Tuning an antibody against a YbdD/YjiX family protein

The starting design is an antibody Fv that sits across the helices of a YbdD/YjiX family protein from Roseobacteraceae. All structures and binding effects here are computed, and none is measured in a laboratory.

Target: MASGPISSACMASDRRARSRALCGCIQAAADQTLSRSEQRRAVAFYKDPHSAQEIRQSDRERDERFWKAYRAYGDRAERLCR

Starting design: VH: QVQLQQSGPGLVKPSGTLSLTCAVSGASITSNSYLSWVRQSPGRGLEWIGGIRHTGRASYSPSLKSRVTMSVDQPKNQFSLHLTSVTAADTAVYYCARYEGWSVYWGQGTLVTVSS VL: DIQLTQSPSSLSVSVGDRVTITCRASQAIINFLAWYQQKPGKAPKLLLYAASNLQSGVPSRFSGSGSGTDFTLTISSLQPEDFATYYCQHFLGGGFFGGGTKVEIK

Computed backbone of the complex, before any changes:
Amino acid sequence: MASGPISSACMASDRRARSRALCGCIQAAADQTLSRSEQRRAVAFYKDPHSAQEIRQSDRERDERFWKAYRAYGDRAERLCR
Amino acid sequence: QVQLQQSGPGLVKPSGTLSLTCAVSGASITSNSYLSWVRQSPGRGLEWIGGIRHTGRASYSPSLKSRVTMSVDQPKNQFSLHLTSVTAADTAVYYCARYEGWSVYWGQGTLVTVSS
Amino acid sequence: DIQLTQSPSSLSVSVGDRVTITCRASQAIINFLAWYQQKPGKAPKLLLYAASNLQSGVPSRFSGSGSGTDFTLTISSLQPEDFATYYCQHFLGGGFFGGGTKVEIK
């Protein structure tokens, strides 16, 4: 089971066994697409989905780069965790 | 138990201002709270109006942005909606909502009718 | 903005049936999607969050799947209390809702 910030946040929200497998899978997708610091930043989105809109609307170059990487993570997770 | 209690007039004249207040009990409005208004009419379904944080930082639906404002009164544990220049198209049931992460608590709903 | 299209808009079913409702986003929303149940005169009730996570207190016959643009809510064996309207909502543009799916008794 892949472990890291994404899987830990995911496991904290769901206690079912099938959700454990999903949490590990999305962590594996994150390991392929996001740095560890980007993964920790993304944990805030998982816990507060409304904060994702704030980053998406930001004009800062750092936020724009992060959002691009985060979209790549989402595409990878979709392919891996179907 | 967290509860949201709505108040405000249920009848508003055309070109007037729709004003509603949502009082939160059972929990404080915190930096993690996202406070929102949603409306529902027979022809439109559920429609997000906007959301606001405890600081007063707000975002609004593009279709309503020119006519809507929201505010938060953290000491009173309340947040409010104002929609100006109303027409019959603004007749709907209005709900307030408080998100804590993915968890959401809803107000009871207020039917607001725009009529002469 | 990212639009959500729900299908079907309504369906007529019997107790015990398997029900499938779909929600399609006009752009990728990863898993920033929630499912709600609403009964007449009541506020919506959260069923599923982050596409597939079951909210506390919601029966296990409800499940969700999908990521990216195509999402599904499934009721494995419909119960009498499940006749309601169901909505999806995404959170990458404020909180837009799908058009709803009314589940009615046959």

Numbering runs sequentially along each chain. Antibody residues are marked heavy or light, and unmarked residues belong to the target.

Heavy Y34, heavy Y99, heavy W102 and light F91 gather their aromatic rings around P49 and H50, while heavy R53 forms salt bridges with D48 and E54. Light I30, light F32 and light L92 cover a largely hydrophobic surface that includes F45, W67 and Y70. Each design is compared with the parent sequence, the best one so far.

What happens with heavy Y34L/W102I, when the tyrosine rests on H50 and the tryptophan touches P49 and hydrogen-bonds to the Y46 backbone? The design is a far poorer predicted binder. It has no reliable pose, but one or both rings probably supply surface that smaller side chains cannot.

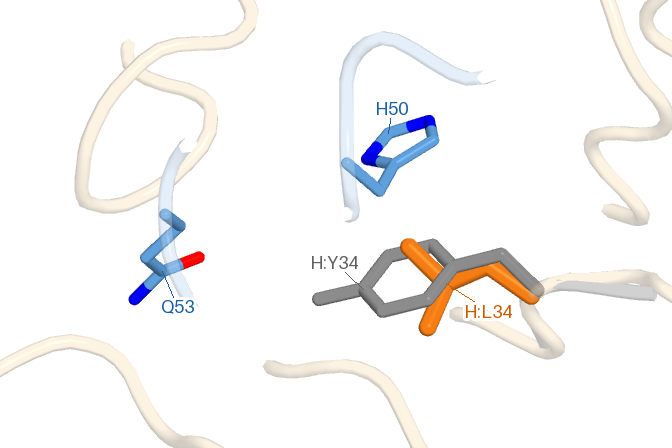
Heavy Y34L is overlaid on the parent pose near H50 and Q53, with the old side chain gray, the new one orange and target residues blue. The close-ups each come from a single predicted structure, whose polar contacts are dashed; only those that persist from model to model count as bonds in the text.

How about heavy Y99G with light N53K, where the tyrosine lies against H50 and the asparagine grazes S13, D14 and Y46? Predicted affinity is about the same, and the parent sequence stays. The glycine hardly reaches H50, and the lysine only skims S13 and D14. Heavy Y34 gains contact with Q53 and E54, which may compensate.

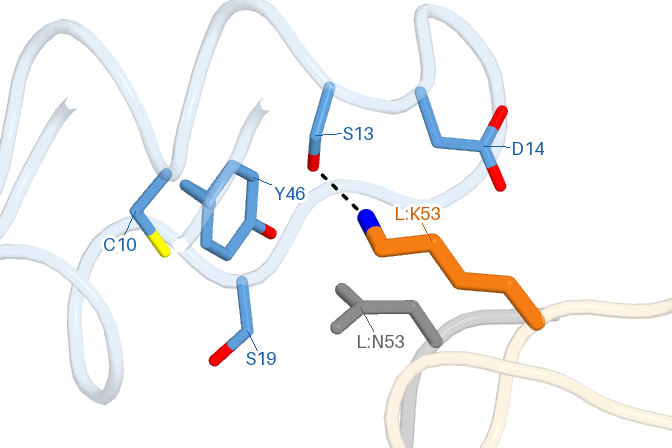
Light N53K is shown with S13, D14 and Y46.

Light N31 has no steady target contact, so what does light N31R do? It is expected to enhance affinity and joins the parent sequence. The arginine lies against L22, suggesting that its length is useful. Light S67 also meets L22 and light N53 bonds to the S13 backbone, though light F32 loses Y70.

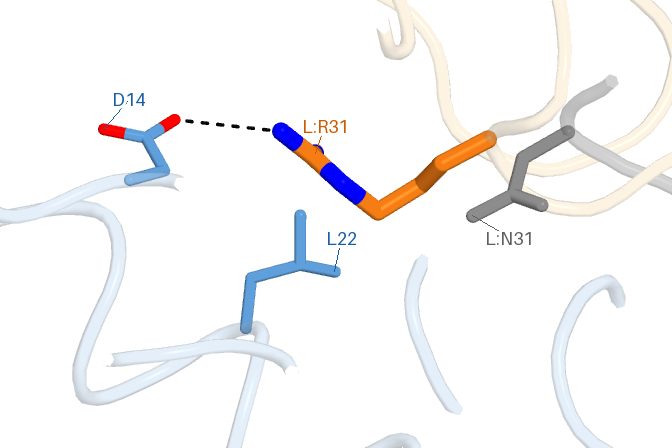
Light N31R is shown with D14 and L22.

Heavy Y34 now touches H50 and bonds to Q53, while heavy R53 pairs with D48 and E54. What follows from heavy Y34R/R53L? The design is expected to be a weaker binder. The new arginine takes over both salt bridges and touches H50, and the leucine meets E54. Relocating the charge apparently cannot replace having both a ring and an arginine.

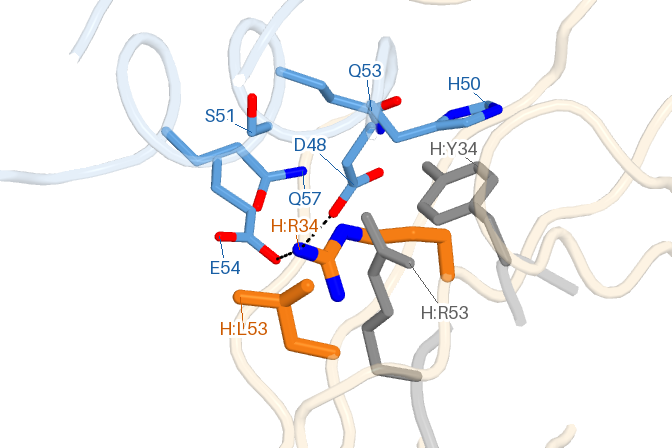
Heavy Y34R/R53L is shown with D48, H50, Q53 and E54.

What if heavy W102L replaces the ring at Y46 and P49, and light I30E replaces the isoleucine on Y73 and G74? This is expected to reduce affinity sharply, and no dependable pose emerges. Shrinking the tryptophan or putting a charge on a nonpolar patch could each be costly.

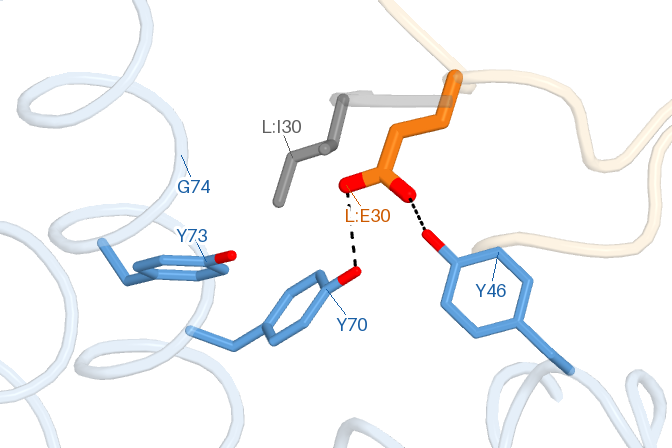
Light I30E is shown with Y70, Y73 and G74.

Heavy G101 brushes K47, P49 and H50, and light L92 rests on W67 and Y70. How does heavy G101L with light L92Q fare? It is a much poorer predicted binder. Its placement is uncertain, but leucine may crowd the glycine's space, and polar glutamine may suit the aromatic patch poorly.

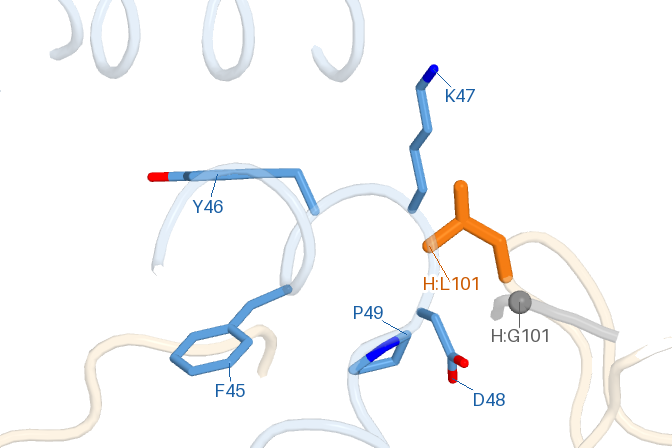
Heavy G101L is overlaid on the parent pose near K47, D48 and P49.

What about heavy R53G with light N53K, changing the partner of D48 and E54 and the asparagine bonded to the S13 backbone? The design is expected to be a far weaker binder, with no settled pose. Since the same lysine appeared earlier in a neutral pair, suspicion falls on losing the salt bridges.

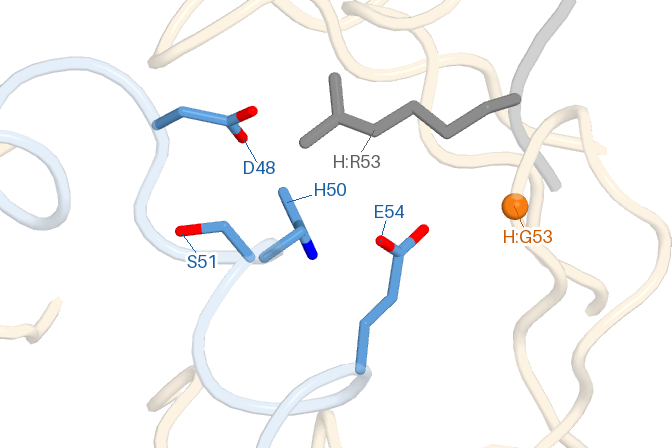
Heavy R53G is shown with D48 and E54.

What comes of heavy Y34K with light L92N, replacing the tyrosine at H50 and Q53 and the leucine on W67 and Y70? The pair is expected to reduce affinity. The new contacts are unresolved, though both replacements give up hydrophobic surface that probably helps packing.

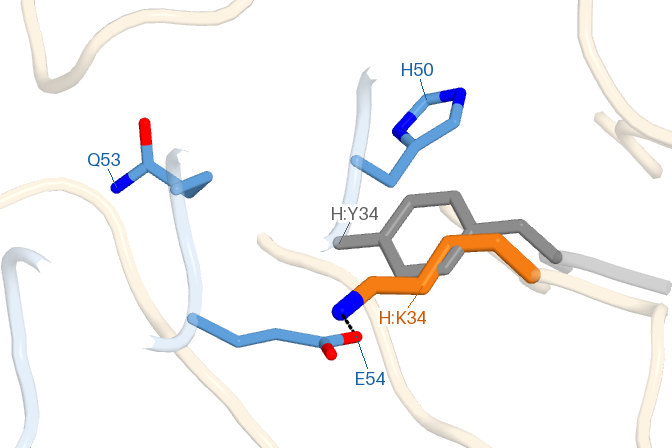
Heavy Y34K is shown with H50, Q53 and E54.

How do two tyrosines, heavy R53Y and light N53Y, compare with the arginine bridging D48 and E54 and the asparagine bonded to S13? They make a poorer predicted binder, without a clear pose. Tyrosine cannot supply a positive charge to the two acids, which may explain the loss.

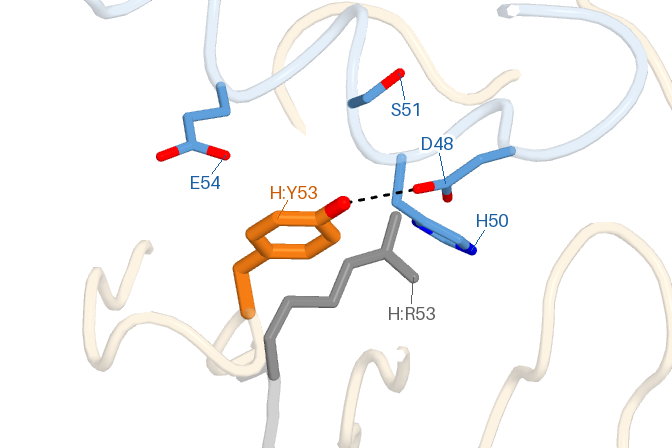
Heavy R53Y is shown with D48 and E54.

With heavy Y34 on H50 and Q53, and light F32 on F45 and Y46, what do heavy Y34F and light F32I bring? The design is expected to be a stronger binder, and both replacements carry forward. The phenylalanine keeps H50 but gives up Q53, the isoleucine keeps both neighbors, and light D1 gains a salt bridge to R56. The tyrosine hydroxyl seems dispensable, though neither replacement can be credited alone.

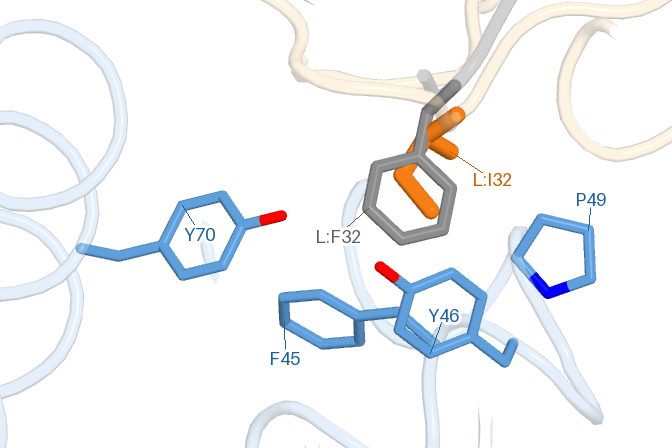
Light F32I is shown with F45 and Y46.

Heavy R57 skims E54, S58 and D63, while light F91 covers P49 and H50 and shares a backbone bond with Q53. Where does heavy R57H with light F91K lead? It is expected to reduce affinity. The histidine meets E54, the lysine keeps P49 and bonds to H50, and light R31 pairs with D14, but light G95 loses its bond to Q53. The added polar contacts may not repay the missing ring.

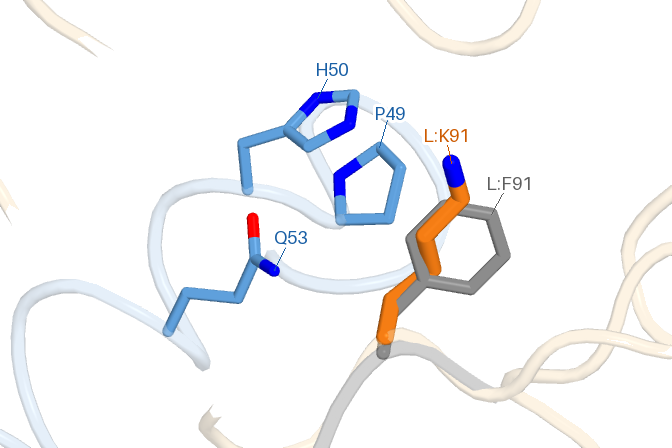
Light F91K is shown with P49, H50 and Q53.

And light S52N/F91I, which changes that same ring and a serine bonded to D14? This is a far poorer predicted binder. The asparagine only grazes D14 and R16, and the isoleucine keeps P49 and H50 without the Q53 bond. The lost bonds may matter, as may the flat shape of phenylalanine.

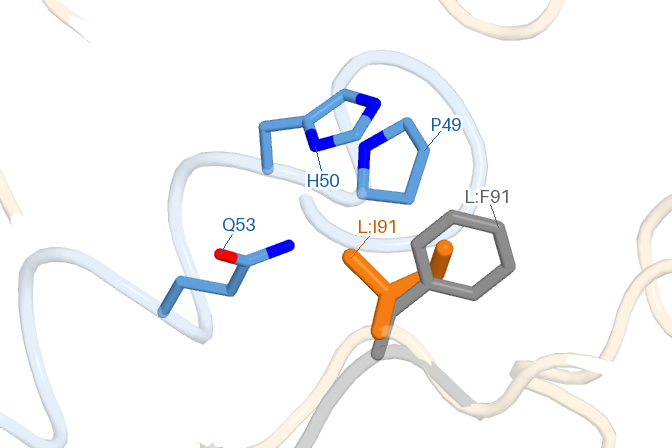
Light F91I is shown with P49, H50 and Q53.

What does added bulk do in heavy G101A with light I30F, where the glycine brushes K47 through H50 and the isoleucine touches Y73 and G74? The design is expected to be a weaker binder. The alanine backbone bonds to H50 and the phenylalanine adds Y70 and A77, but light N53 and light S67 lose their packing against S13 and L22. The bulk may shift the light chain.

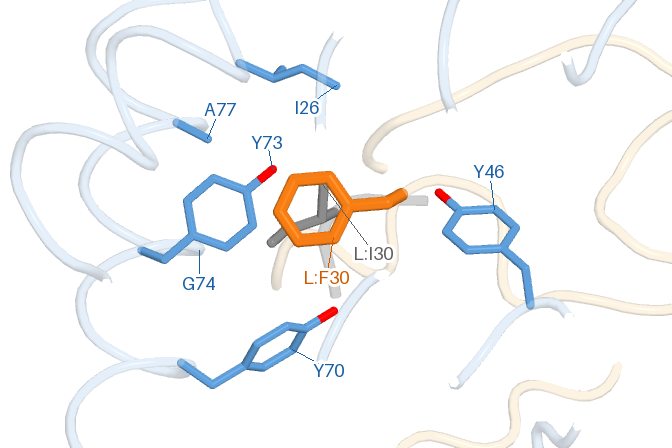
Light I30F is shown with Y70, Y73, G74 and A77.

Heavy Y60 bonds to Q57 through its backbone, and light I32 touches F45 and Y46. What about heavy Y60S with light I32M? This is a better predicted binder and becomes the parent sequence. The serine keeps the backbone bond, while the methionine also reaches P49, perhaps through its flexibility. Heavy W102 and light I30 gain contacts with Y46, so the benefit may be shared.

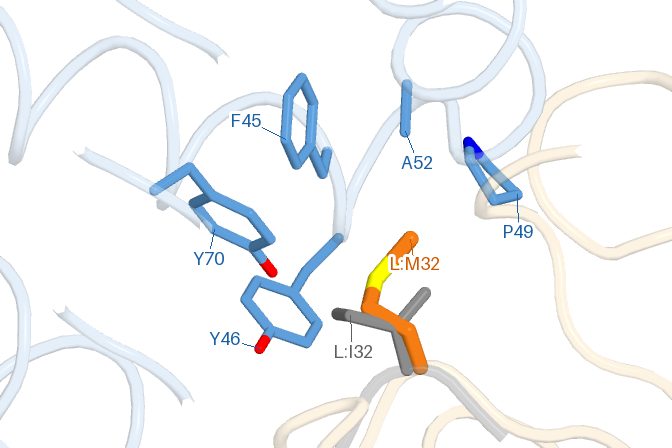
Light I32M is shown with F45, Y46 and P49.

Light R31 now bonds to S13 and lies against Y46, and light N53 bonds to the D14 backbone. What if light R31S/N53R moves the arginine? That is expected to reduce affinity. The serine scarcely reaches Y46, the new arginine rests on S13, and light S67 leaves L22. Losing both hydrogen bonds is a plausible cause.

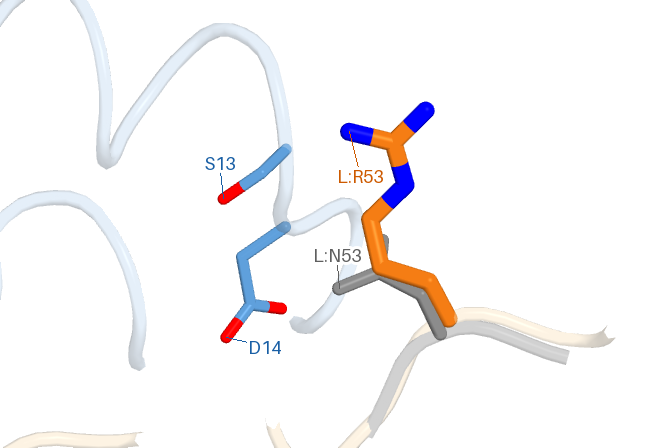
Light N53R is shown with S13 and D14.

What of heavy E100K with light S52I, when the glutamate has no steady contact and the serine now only skims D14 and A17? The pair is expected to enhance affinity and is kept. The isoleucine settles against S13, A17 and R18, plausibly adding useful packing on this loop. The lysine finds no steady partner, so contacts do not explain any part it plays.

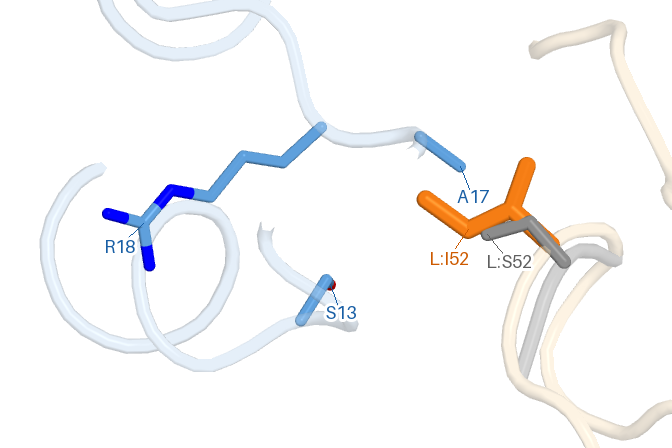
Light S52I is shown with S13, A17 and R18.

How does light N53F/G93R fare, given that the asparagine touches S13 and bonds to D14, and the glycine backbone bonds to Q53? It is expected to be a much weaker binder. The phenylalanine touches S13 and D14 without the bond. The arginine presses against R56, which loses its salt bridge to light D1, so charge repulsion probably contributes.

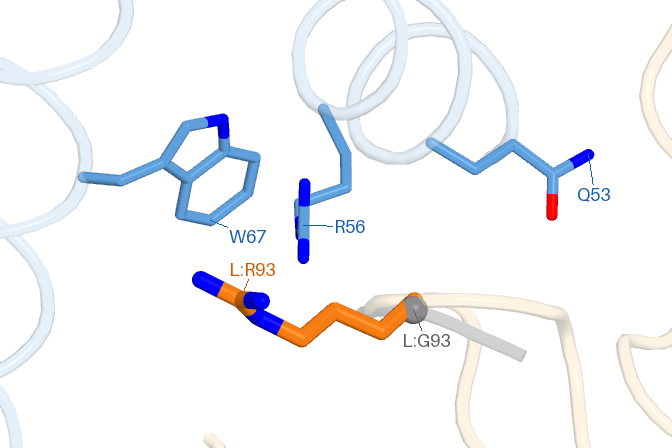
Light G93R is shown with Q53, R56 and W67.

Heavy S59 grazes Q53, E54 and Q57, and the heavy S60 backbone bonds to Q57. What does heavy S59Y/S60Y change? Predicted affinity is essentially unchanged, and the parent sequence stays. Heavy Y59 lies against E54 and Q57, but heavy Y60 loses Q57 and heavy R57 loses E54, so gains and losses may cancel.

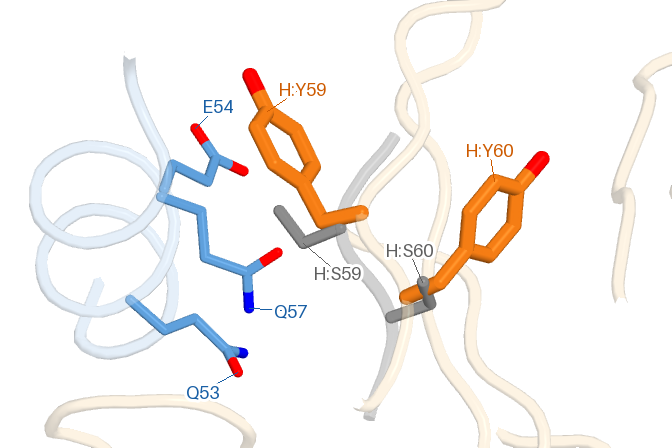
Heavy S59Y/S60Y is shown with Q53, E54 and Q57.

The best design overall carries heavy Y34F/Y60S/E100K and light N31R/F32M/S52I, and is expected to be a far stronger binder than the start.

Final design: VH: QVQLQQSGPGLVKPSGTLSLTCAVSGASITSNSFLSWVRQSPGRGLEWIGGIRHTGRASSSPSLKSRVTMSVDQPKNQFSLHLTSVTAADTAVYYCARYKGWSVYWGQGTLVTVSS VL: DIQLTQSPSSLSVSVGDRVTITCRASQAIIRMLAWYQQKPGKAPKLLLYAAINLQSGVPSRFSGSGSGTDFTLTISSLQPEDFATYYCQHFLGGGFFGGGTKVEIK

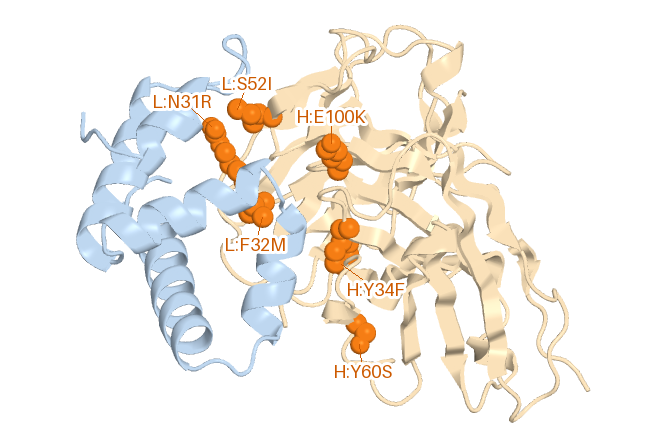
The final complex shows the target in pale blue and the antibody in pale orange, with side chains that differ from the start as orange spheres.

Against this target, the predictions favor aromatic rings around P49 and H50, from heavy F34, heavy W102 and light F91, with positively charged heavy R53 beside D48 and E54. They favor aliphatic side chains on the target's own aromatics: light I30 on Y73, light M32 on F45 and Y46, and light L92 on W67 and Y70. The loop around S13 appears to suit the reach of light R31, the packing of light I52 and the hydrogen bond of light N53.

Most replacements come in pairs, so individual preferences remain inferences. With that caution, the predictions argue for leaving glycine at heavy 101 and light 93, keeping polar side chains off the hydrophobic patches, and avoiding positive charge next to R56.